The target is a TonB-like protein from Rhodospirillaceae.

Target sequence: MDTNQQGTVLVRALVGTDGRPRDVRIWETSGFRLLDTAAEAAVRGWTFEPAYWNGRHTEAWVQVPVHFVLR

Starting antibody Fv, numbered sequentially along each chain: VH: QVQLLESGGKLVKPGGSLRLSCAASGFTFSSYSMIWIRQAPGKGLEWISYIFGRSDIAIYADSLMGRFTISRDNAKNSLYLQMNSLRTEDTAVYYCARDSQRFGGGFEDLLFDNHWGQGTLVTVSS VL: DIVMTQSPLSLPVTPGEPASISCRSSQSLLSILGYNLLEWYLQKPGQSPQLLIYLASNRASGVPDRFSGSGSGTDFTLKISRVEAEDAGVYYCMQSLRYPDTFGGGTKVEIK

Co-folded model of the target and the binder:
């Protein structure tokens, strides 16, 4: 039985008022280098709903689980 | 133009502590994960620790048993290795290296661009 | 940890002749993303290791085409079609699939 490569990368992204991530950080590794690298790159290219507080969009951190599975 | 320059290696007594530095230039330091690797005299290469570019999350080889701490200061383009409770088997040349694996535009462009420093010698001896 | 096994340990080669180095891993190095995460390095005396091959078969920038890598899964080979004097040194394979990265024990290539 060879390796079973699946896992979750926990990524945190600082989402700007325009919905784009300003800062992307690995919070929890999957144990696999390429999966961690791929998750960071994917999240950096995403667009999010900006946070909303007191009638204005604000910057906020979000936590994003990125799942990799063999199916 | 990528340069990695290790420093701080010297002779230390067993049980002592030592902090190694690696000065980085020629690239956006905070965008890259960084690695410490060592090579004992006459022996092969051993990965010891890894730190992500923008987080303090680090991964260590089990053989270190919590004695070493990797850290970075992105404002100073510097990587560090704090080594405590040093043992004679820690005698080695210590290299810093930049993580070679990156995606350069989503997942379509896996890039490999590998750079190692010249190494700094740590000798642990009575 | 993934164990990397290289053979031979020492490889004396006549200049101009081919050389072949084997590397086997205790687990498949084929990632779920479809890449074989196996690298080859050359360490010349007094130098840090330099990358020769990445993703099992891709030559790094500036590496002559006499170097080639092949293999998939658990079995990998580095070939030098015609060995030259500057090729002397210790060759290492390394897996970069799982933390910690692990290296083979090395193959010392000597030009005789």
């Amino acid at each position: 039985m060879d390796t079973n490569q699946q896992g979750t990368v926990l990524v945190r992204a600082l989402v700007g008022t325009d919905g784009r991530p300003r800062d992307v950080r690995i919070w929890e590794t999957s144990g696999f280098r390429l999966l961690d690298t791929a998750a960071e790159a994917a999240v950096r290219g995403w667009t999010f709903e900006p946070a909303y507080w007191n009638g204005r969009h604000t910057e906020a951190w979000v936590q994003v689980p990125v799942h990799f599975v063999l199916r | 133009q990528v340069q990695l320059l290790e420093s701080g290696g010297k002779l230390v007594k067993p049980g002592g502590s030592l902090r190694l530095s690696c000065a980085a230039s020629g690239f956006t330091f905070s965008s890259y994960s960084m690695i410490w690797i060592r090579q004992a005299p006459g022996k092969g290469l051993e990965w010891i620790s890894y730190i992500f570019g923008r987080s303090d999350i680090a991964i260590y080889a089990d053989s270190l048993m919590g004695r070493f701490t990797i850290s970075r200061d992105n404002a100073k383009n510097s990587l560090y290795l704090q080594m405590n409770s040093l043992r004679t088997e820690d005698t080695a040349v210590y290299y810093c290296a930049r993580d070679s694996q990156r995606f350069g535009g989503g997942f379509e462009d896996l890039l490999f661009d590998n750079h190692w420093g010249q190494g700094t010698l740590v000798t642990v001896s009575s | 940890d993934i164990v990397m096994t290289q053979s031979p340990l020492s490889l004396p080669v006549t200049p101009g002749e081919p050389a072949s180095i084997s590397c086997r891993s205790s687990q498949s190095l084929l990632s779920i993303l479809g890449y074989n995460l196996l690298e080859w390095y050359l360490q010349k005396p007094g130098q840090s290791p330099q990358l020769l091959i990445y993703l099992a078969s891709n030559r790094a920038s500036g590496v002559p085409d006499r170097f080639s890598g092949s293999g998939s899964g658990t079995d990998f080979t580095l070939k030098i079609s015609r060995v030259e004097a500057e090729d002397a040194g210790v060759y290492y394979c390394m897996q970069s699939l799982r933390y910690p990265d692990t290296f083979g024990g090395g193959t010392k290539v000597e030009i005789k």

All structures and changes in binding described here are computed predictions, not measurements.

## Candidate 1: heavy 52 and 99

Could heavy F52R and D99E cost the binder some of its grip on the target?

Prediction: Yes, the grip loosens, so the starting design remains the incumbent, the best so far. Heavy F52 lies against target I26 and D36. Arginine keeps I26 but trades D36 for a salt bridge to target E40, while heavy E99 preserves the bridge to target R33. The binder also shifts position, suggesting that the longer charged side chains fit only by disturbing their surroundings.

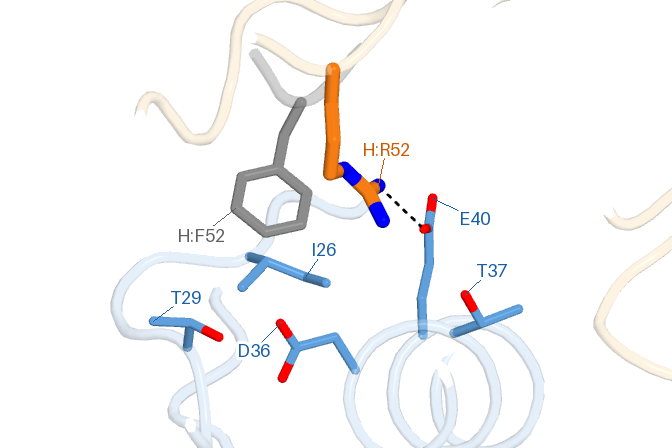
Heavy F52R near target I26, D36 and E40, with the old side chain gray, the new one orange and target residues blue, as in all close-ups. Dashes in these pictures mark polar contacts in a single prediction; the text follows the consensus of the predictions, so the two can differ.

## Candidate 2: heavy 57 and 101

What's the binding verdict on heavy I57L and Q101M?

Prediction: Favorable, with stronger binding. Both original side chains only graze the target. Heavy L57, in CDR-H2, now rests on target I26, and heavy M101, in CDR-H3, settles against the helical target residues R33, L34 and T37. Flexible, nonpolar methionine plausibly suits that patch better than a polar amide, though either substitution could supply the gain. Both enter the incumbent.

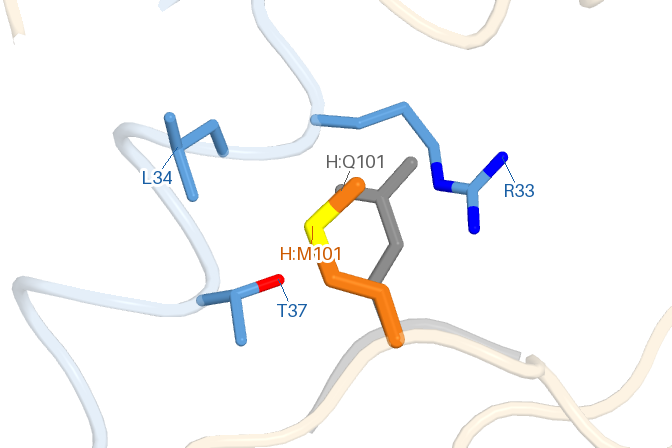
Heavy Q101M beside target R33, L34 and T37.

## Candidate 3: heavy 50, 55 and 110

What happens to binding if we go with heavy Y50P, S55F and L110M?

Prediction: It gets far weaker, and the incumbent stays. Beforehand, heavy Y50 leans on target R33, heavy L110 meets target L34, and heavy S55 brushes target I26. The candidate cannot be placed reliably, so its contacts are unknown. Proline removes an aromatic ring and constrains the backbone, making it a suspect, but not an isolated cause.

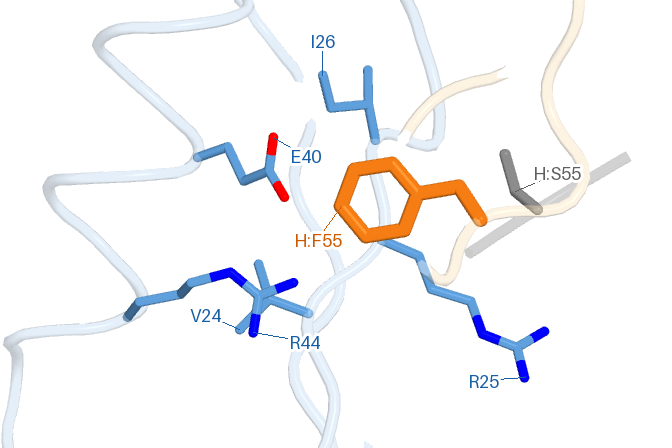
Heavy S55F with target V24, R25, I26, E40 and R44.

## Candidate 4: heavy 107 and 111, light 97

Does the binder bind the target better with heavy F107L, heavy L111E and light L97F?

Prediction: Yes, better, and all three are carried forward. In CDR-L3, light F97 keeps the leucine's contact with target F32 and its backbone hydrogen bond to target R33, and also reaches target Q5. Heavy L107 holds target A38 but lets go of A42, while heavy 111 makes no lasting contact in either form. The ring's broader coverage may explain the gain, but it is not tested alone.

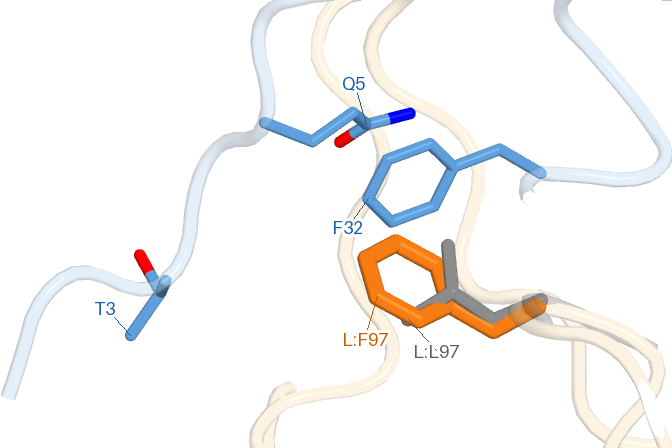
Light L97F beside target T3, Q5 and F32.

## Candidate 5: heavy 52 and 54

Could heavy F52Y and R54Y loosen the binder's hold?

Prediction: Yes, it loosens, and neither is kept. The hydroxyl of heavy Y52 adds a hydrogen bond to target D36. Heavy Y54 retains the arginine's packing and backbone hydrogen bond with target R25, but cannot form its salt bridge to target D23. Some light-chain contacts also disappear, including the bond from light F97 to target R33. These losses appear to outweigh the new hydrogen bond.

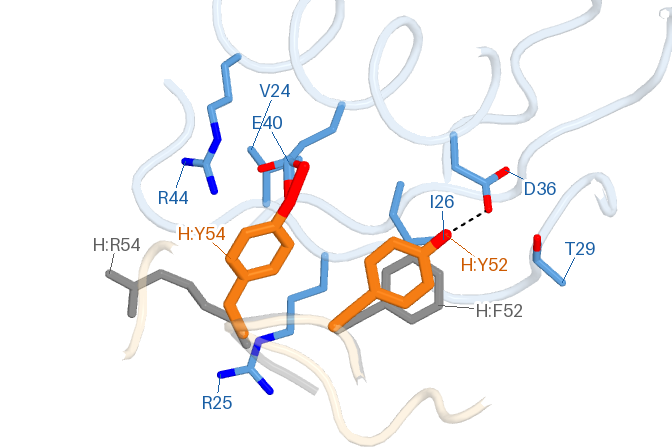
Heavy R54Y and F52Y among target R25, I26, D36 and R44.

## Candidate 6: heavy 54, light 98

What's the verdict on heavy R54Y with light R98N?

Prediction: Unfavorable, with weaker binding, so the incumbent stands. Light N98 touches target F32 as the arginine does. Heavy Y54 still lies against target R25, but lacks both the backbone hydrogen bond and the bridge to target D23. Both candidates with this tyrosine fall behind, suggesting that a positive charge is useful here despite the nearby positive target R44.

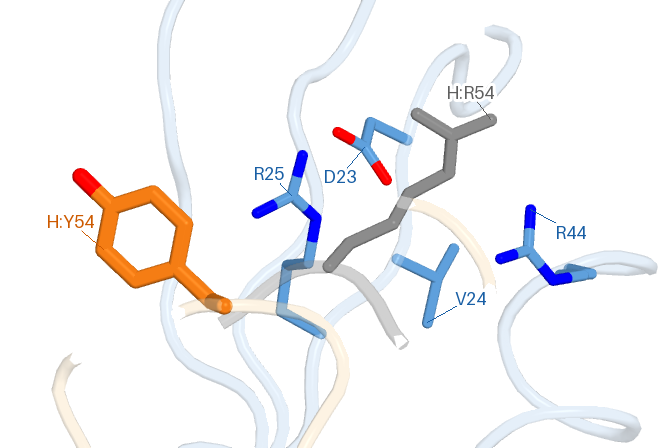
Heavy R54Y near target D23, V24, R25 and R44.

## Candidate 7: heavy 55, light 97

What happens to binding with heavy S55F and light F97W?

Prediction: It gets weaker, and both are dropped. Heavy F55 reaches target R12, R25 and W27, well beyond the serine's faint touch on I26. Light W97 extends to target N4 and gains a backbone hydrogen bond with Q5, but loses the one to R33. Light I32 also leaves target V69. Extra bulk may unsettle the existing fit even as it adds contacts.

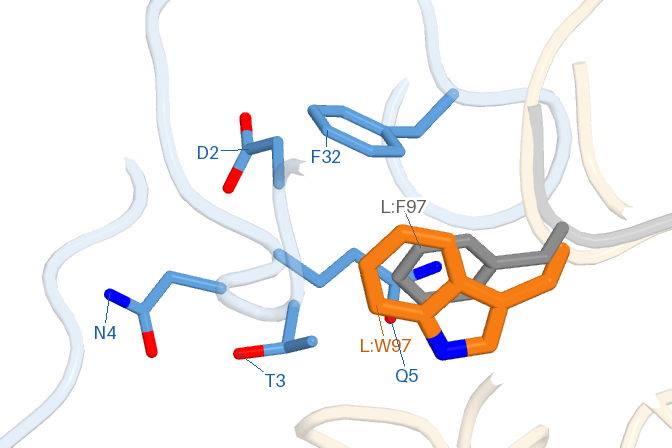
Light F97W beside target N4, Q5 and F32.

## Candidate 8: heavy 103, light 33

Does the binder hold the target better with heavy F103Y and light L33D?

Prediction: No, worse, so the incumbent is unchanged. Heavy Y103 covers the same helix face as phenylalanine, at target L34, T37, A38 and A41. Light L33, in CDR-L1, nestles against target L34, L35 and F68, whereas aspartate merely skims L34. Neighboring light I32 and Y35 lose contacts too. Putting a charge against this greasy patch is the likelier problem.

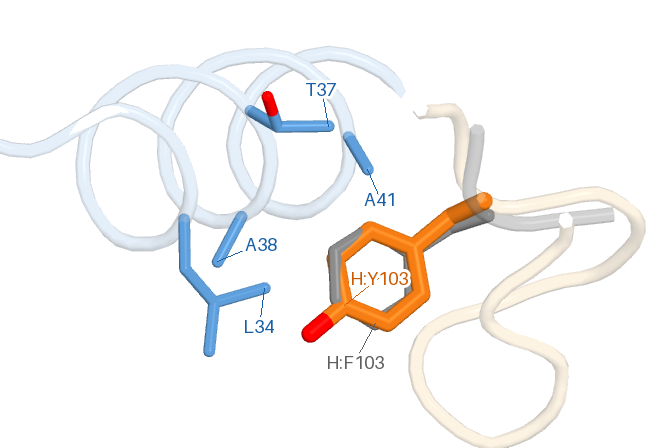
Heavy F103Y against target L34, T37, A38 and A41.

## Candidate 9: heavy 54, light 30

Could heavy R54K and light L30T cost the binder some grip?

Prediction: No, the grip stays about as before, and the incumbent keeps its place. Heavy K54 reproduces the arginine's bridge to target D23 and its interactions with R25. Light T30 gives up only a marginal contact with target Q5. Set beside the tyrosine results, this suggests that heavy 54 needs a long, positive side chain rather than arginine specifically.

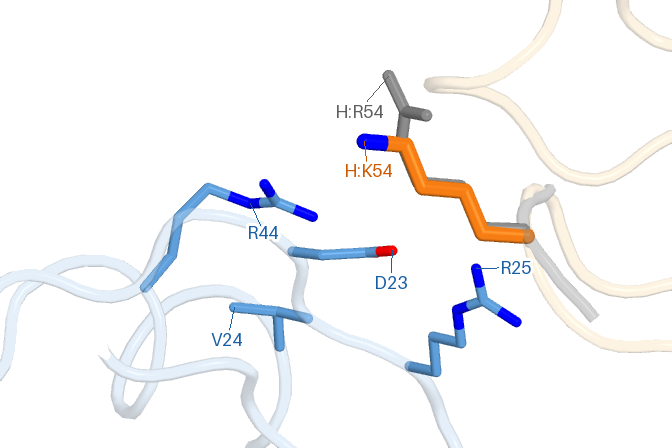
Heavy R54K near target D23, V24, R25 and R44.

## Candidate 10: heavy 57 and 59

What's the binding verdict on heavy L57K and I59K?

Prediction: Unfavorable, as binding weakens, and neither is retained. Heavy 57 moves from target I26 to W27, and heavy 59 goes from a snug contact with target T29 to a glancing one. Neither lysine finds a salt bridge, so the pair seems to surrender nonpolar packing for little return.

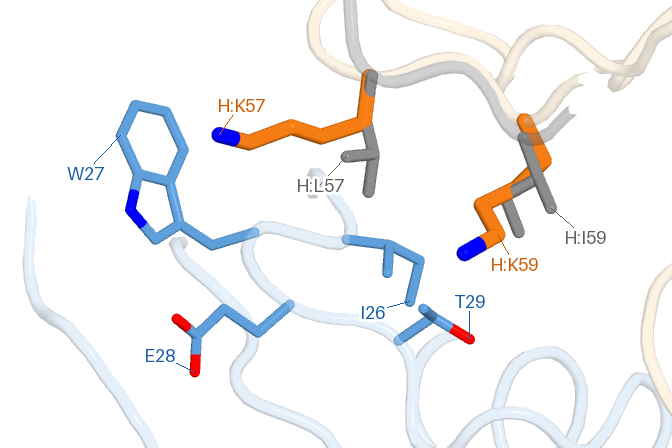
Heavy L57K and I59K along target I26, W27, E28 and T29.

## Candidate 11: heavy 57, light 98 and 101

What happens if we go with heavy L57N, light R98Q and light D101G?

Prediction: Binding gets weaker, and the incumbent remains. Heavy N57 exchanges packing against target I26 for a hydrogen bond to the backbone of W27. Light Q98 still meets target F32. Glycine at light 101 removes the aspartate's salt bridge to target R33. Either the lost packing or the lost bridge could account for the decline.

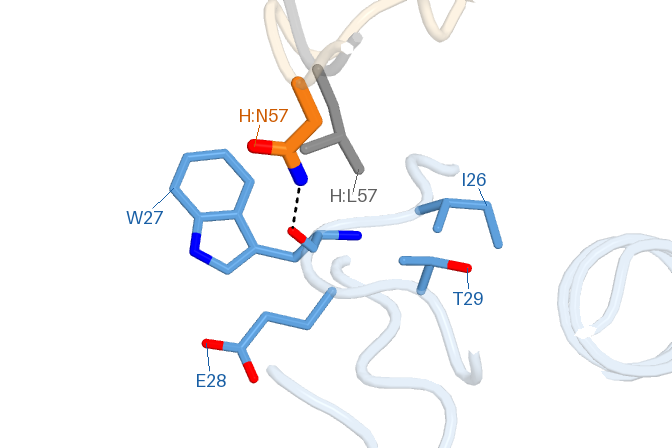
Heavy L57N beside target I26, W27, E28 and T29.

## Candidate 12: heavy 102, light 96

Does the binder bind better with heavy R102S and light S96R?

Prediction: No, worse, and both are set aside. Heavy 102 only brushes target T37 in either form. Light S96 sits at the fringe of target R33, so arginine there brings two positive charges together. That repulsion is a plausible cause, and contacts also lapse elsewhere, including the bridge from heavy R54 to target D23.

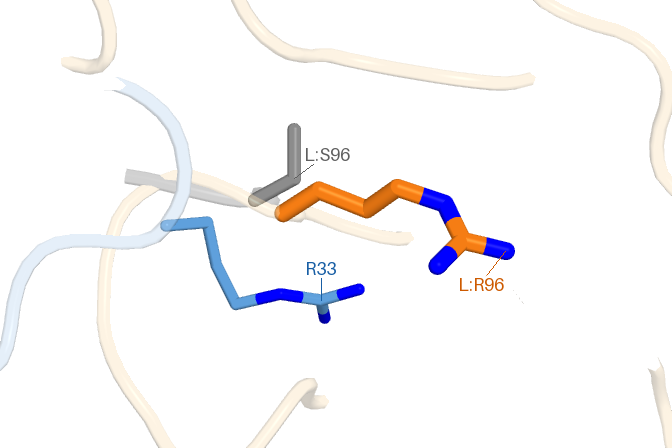
Light S96R next to target R33.

## Candidate 13: heavy 31 and 53

Could heavy S31D and G53A weaken the binder's grip?

Prediction: No, the grip tightens, and both join the incumbent. Neither heavy 31, in CDR-H1, nor heavy 53, in CDR-H2, has a persistent target contact before or after, so contacts do not explain the result. Alanine might steady its loop by being less flexible than glycine, but that is conjecture.

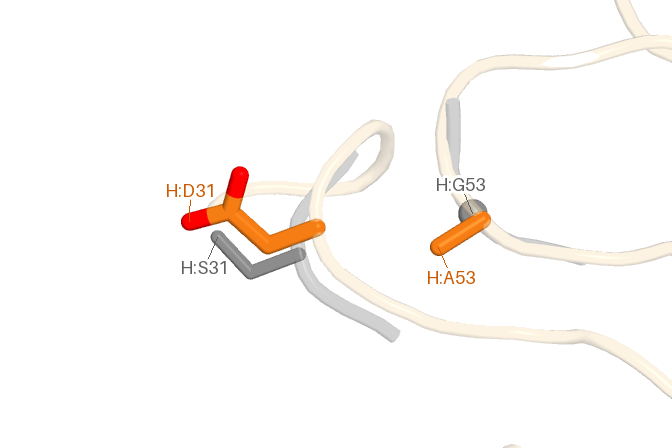
Heavy S31D and G53A, with no target residue close enough to draw.

## Candidate 14: heavy 99, light 37

What's the verdict on heavy D99Q and light L37Y?

Prediction: Unfavorable, with much weaker binding, so the incumbent holds. Heavy D99 forms a salt bridge to target R33 that neutral glutamine cannot replace. Light L37 lies just within reach of target L34, where tyrosine might crowd the interface. No dependable bound arrangement emerges, so both explanations remain inferences from the incumbent's contacts.

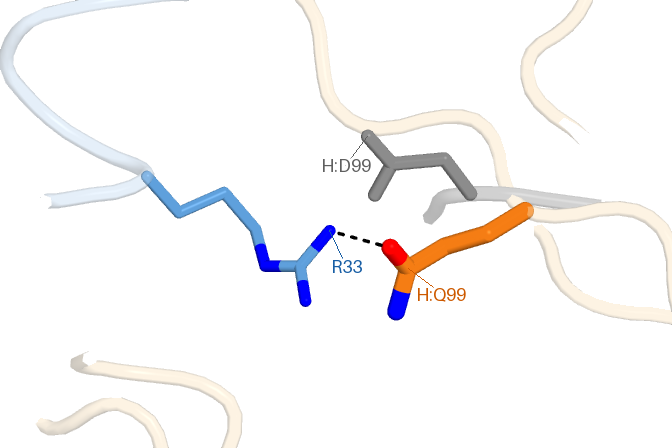
Heavy D99Q near target R33.

## Candidate 15: heavy 52, 101 and 103

What happens to binding with heavy F52R, M101Q and F103V?

Prediction: It becomes far weaker, and none is kept. Heavy R52 again swaps target D36 for a bridge to E40. Heavy Q101 keeps target R33 but releases L34 and T37. Small heavy V103 abandons the helix face that phenylalanine covers and only grazes target E40. Uncovering so much of the helix probably contributes heavily to the drop.

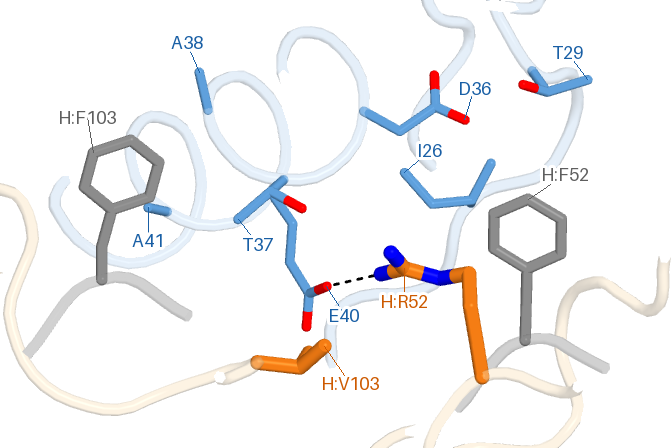
Heavy F52R and F103V around target I26, D36, T37, A38, E40 and A41.

## Candidate 16: heavy 101, light 32

Does the binder bind the target better with heavy M101Q and light I32S?

Prediction: No, far worse, and the incumbent stays. Heavy Q101 has only a faint touch on target R33, L34 and T37, where methionine fits closely. Light S32 keeps the backbone hydrogen bond with target Q5 and adds another bond to it, but loses the isoleucine's packing against Q5, F68, V69 and L70. The added bond appears to be poor compensation for two weakened nonpolar patches.

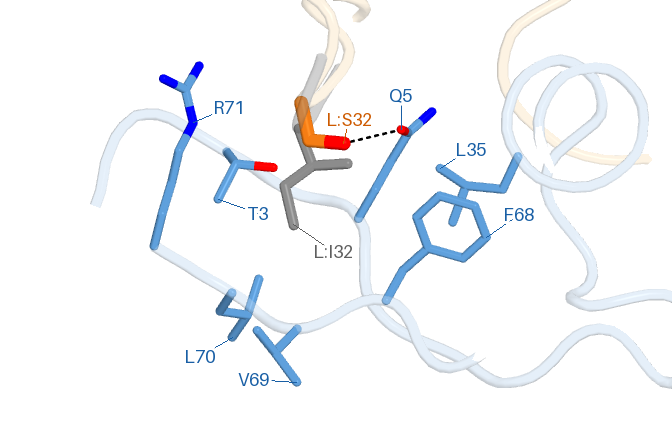
Light I32S among target Q5, F68, V69 and L70.

## The overall best

Candidate 13 is the best design, predicted to bind far better than the start. It carries heavy S31D, G53A, I57L, Q101M, F107L and L111E, plus light L97F.

Final sequence: VH: QVQLLESGGKLVKPGGSLRLSCAASGFTFSDYSMIWIRQAPGKGLEWISYIFARSDLAIYADSLMGRFTISRDNAKNSLYLQMNSLRTEDTAVYYCARDSMRFGGGLEDLEFDNHWGQGTLVTVSS VL: DIVMTQSPLSLPVTPGEPASISCRSSQSLLSILGYNLLEWYLQKPGQSPQLLIYLASNRASGVPDRFSGSGSGTDFTLKISRVEAEDAGVYYCMQSFRYPDTFGGGTKVEIK

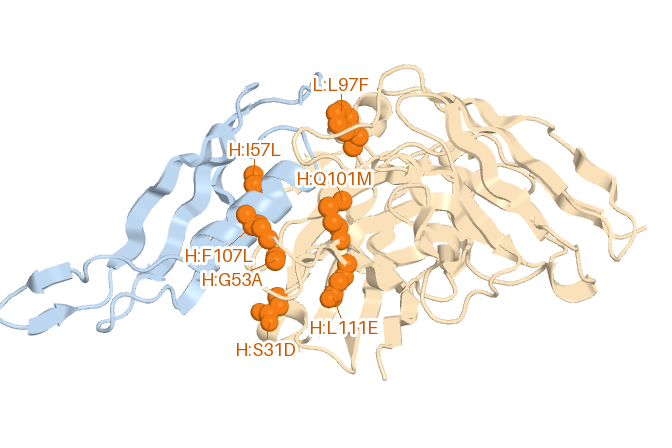
The final complex, with the target pale blue, the binder pale orange and side chains that differ from the start as orange spheres.

## What the target wants

The predictions favor nonpolar cover over the target's helical surface from L34 to A41, supplied by heavy M101, F103, L107 and L110 and light L33 and Y35. They likewise favor hydrophobic side chains at light 32 against target F68, V69 and L70, and at heavy 52, 57 and 59 along target I26 and T29. Light F97 and Y99 lay rings against target F32 while hydrogen bonding to the neighboring backbone.

Charge is favored where it has an established partner: acidic heavy 99 and light 101 around target R33, and arginine or lysine at heavy 54 facing target D23.

Since substitutions come in groups, individual preferences are inferred. Still, the predictions argue against removing those salt bridges, placing a positive charge beside target R33, making the hydrophobic contacts polar, shrinking heavy 103, or adding bulk at heavy 55 and beyond phenylalanine at light 97.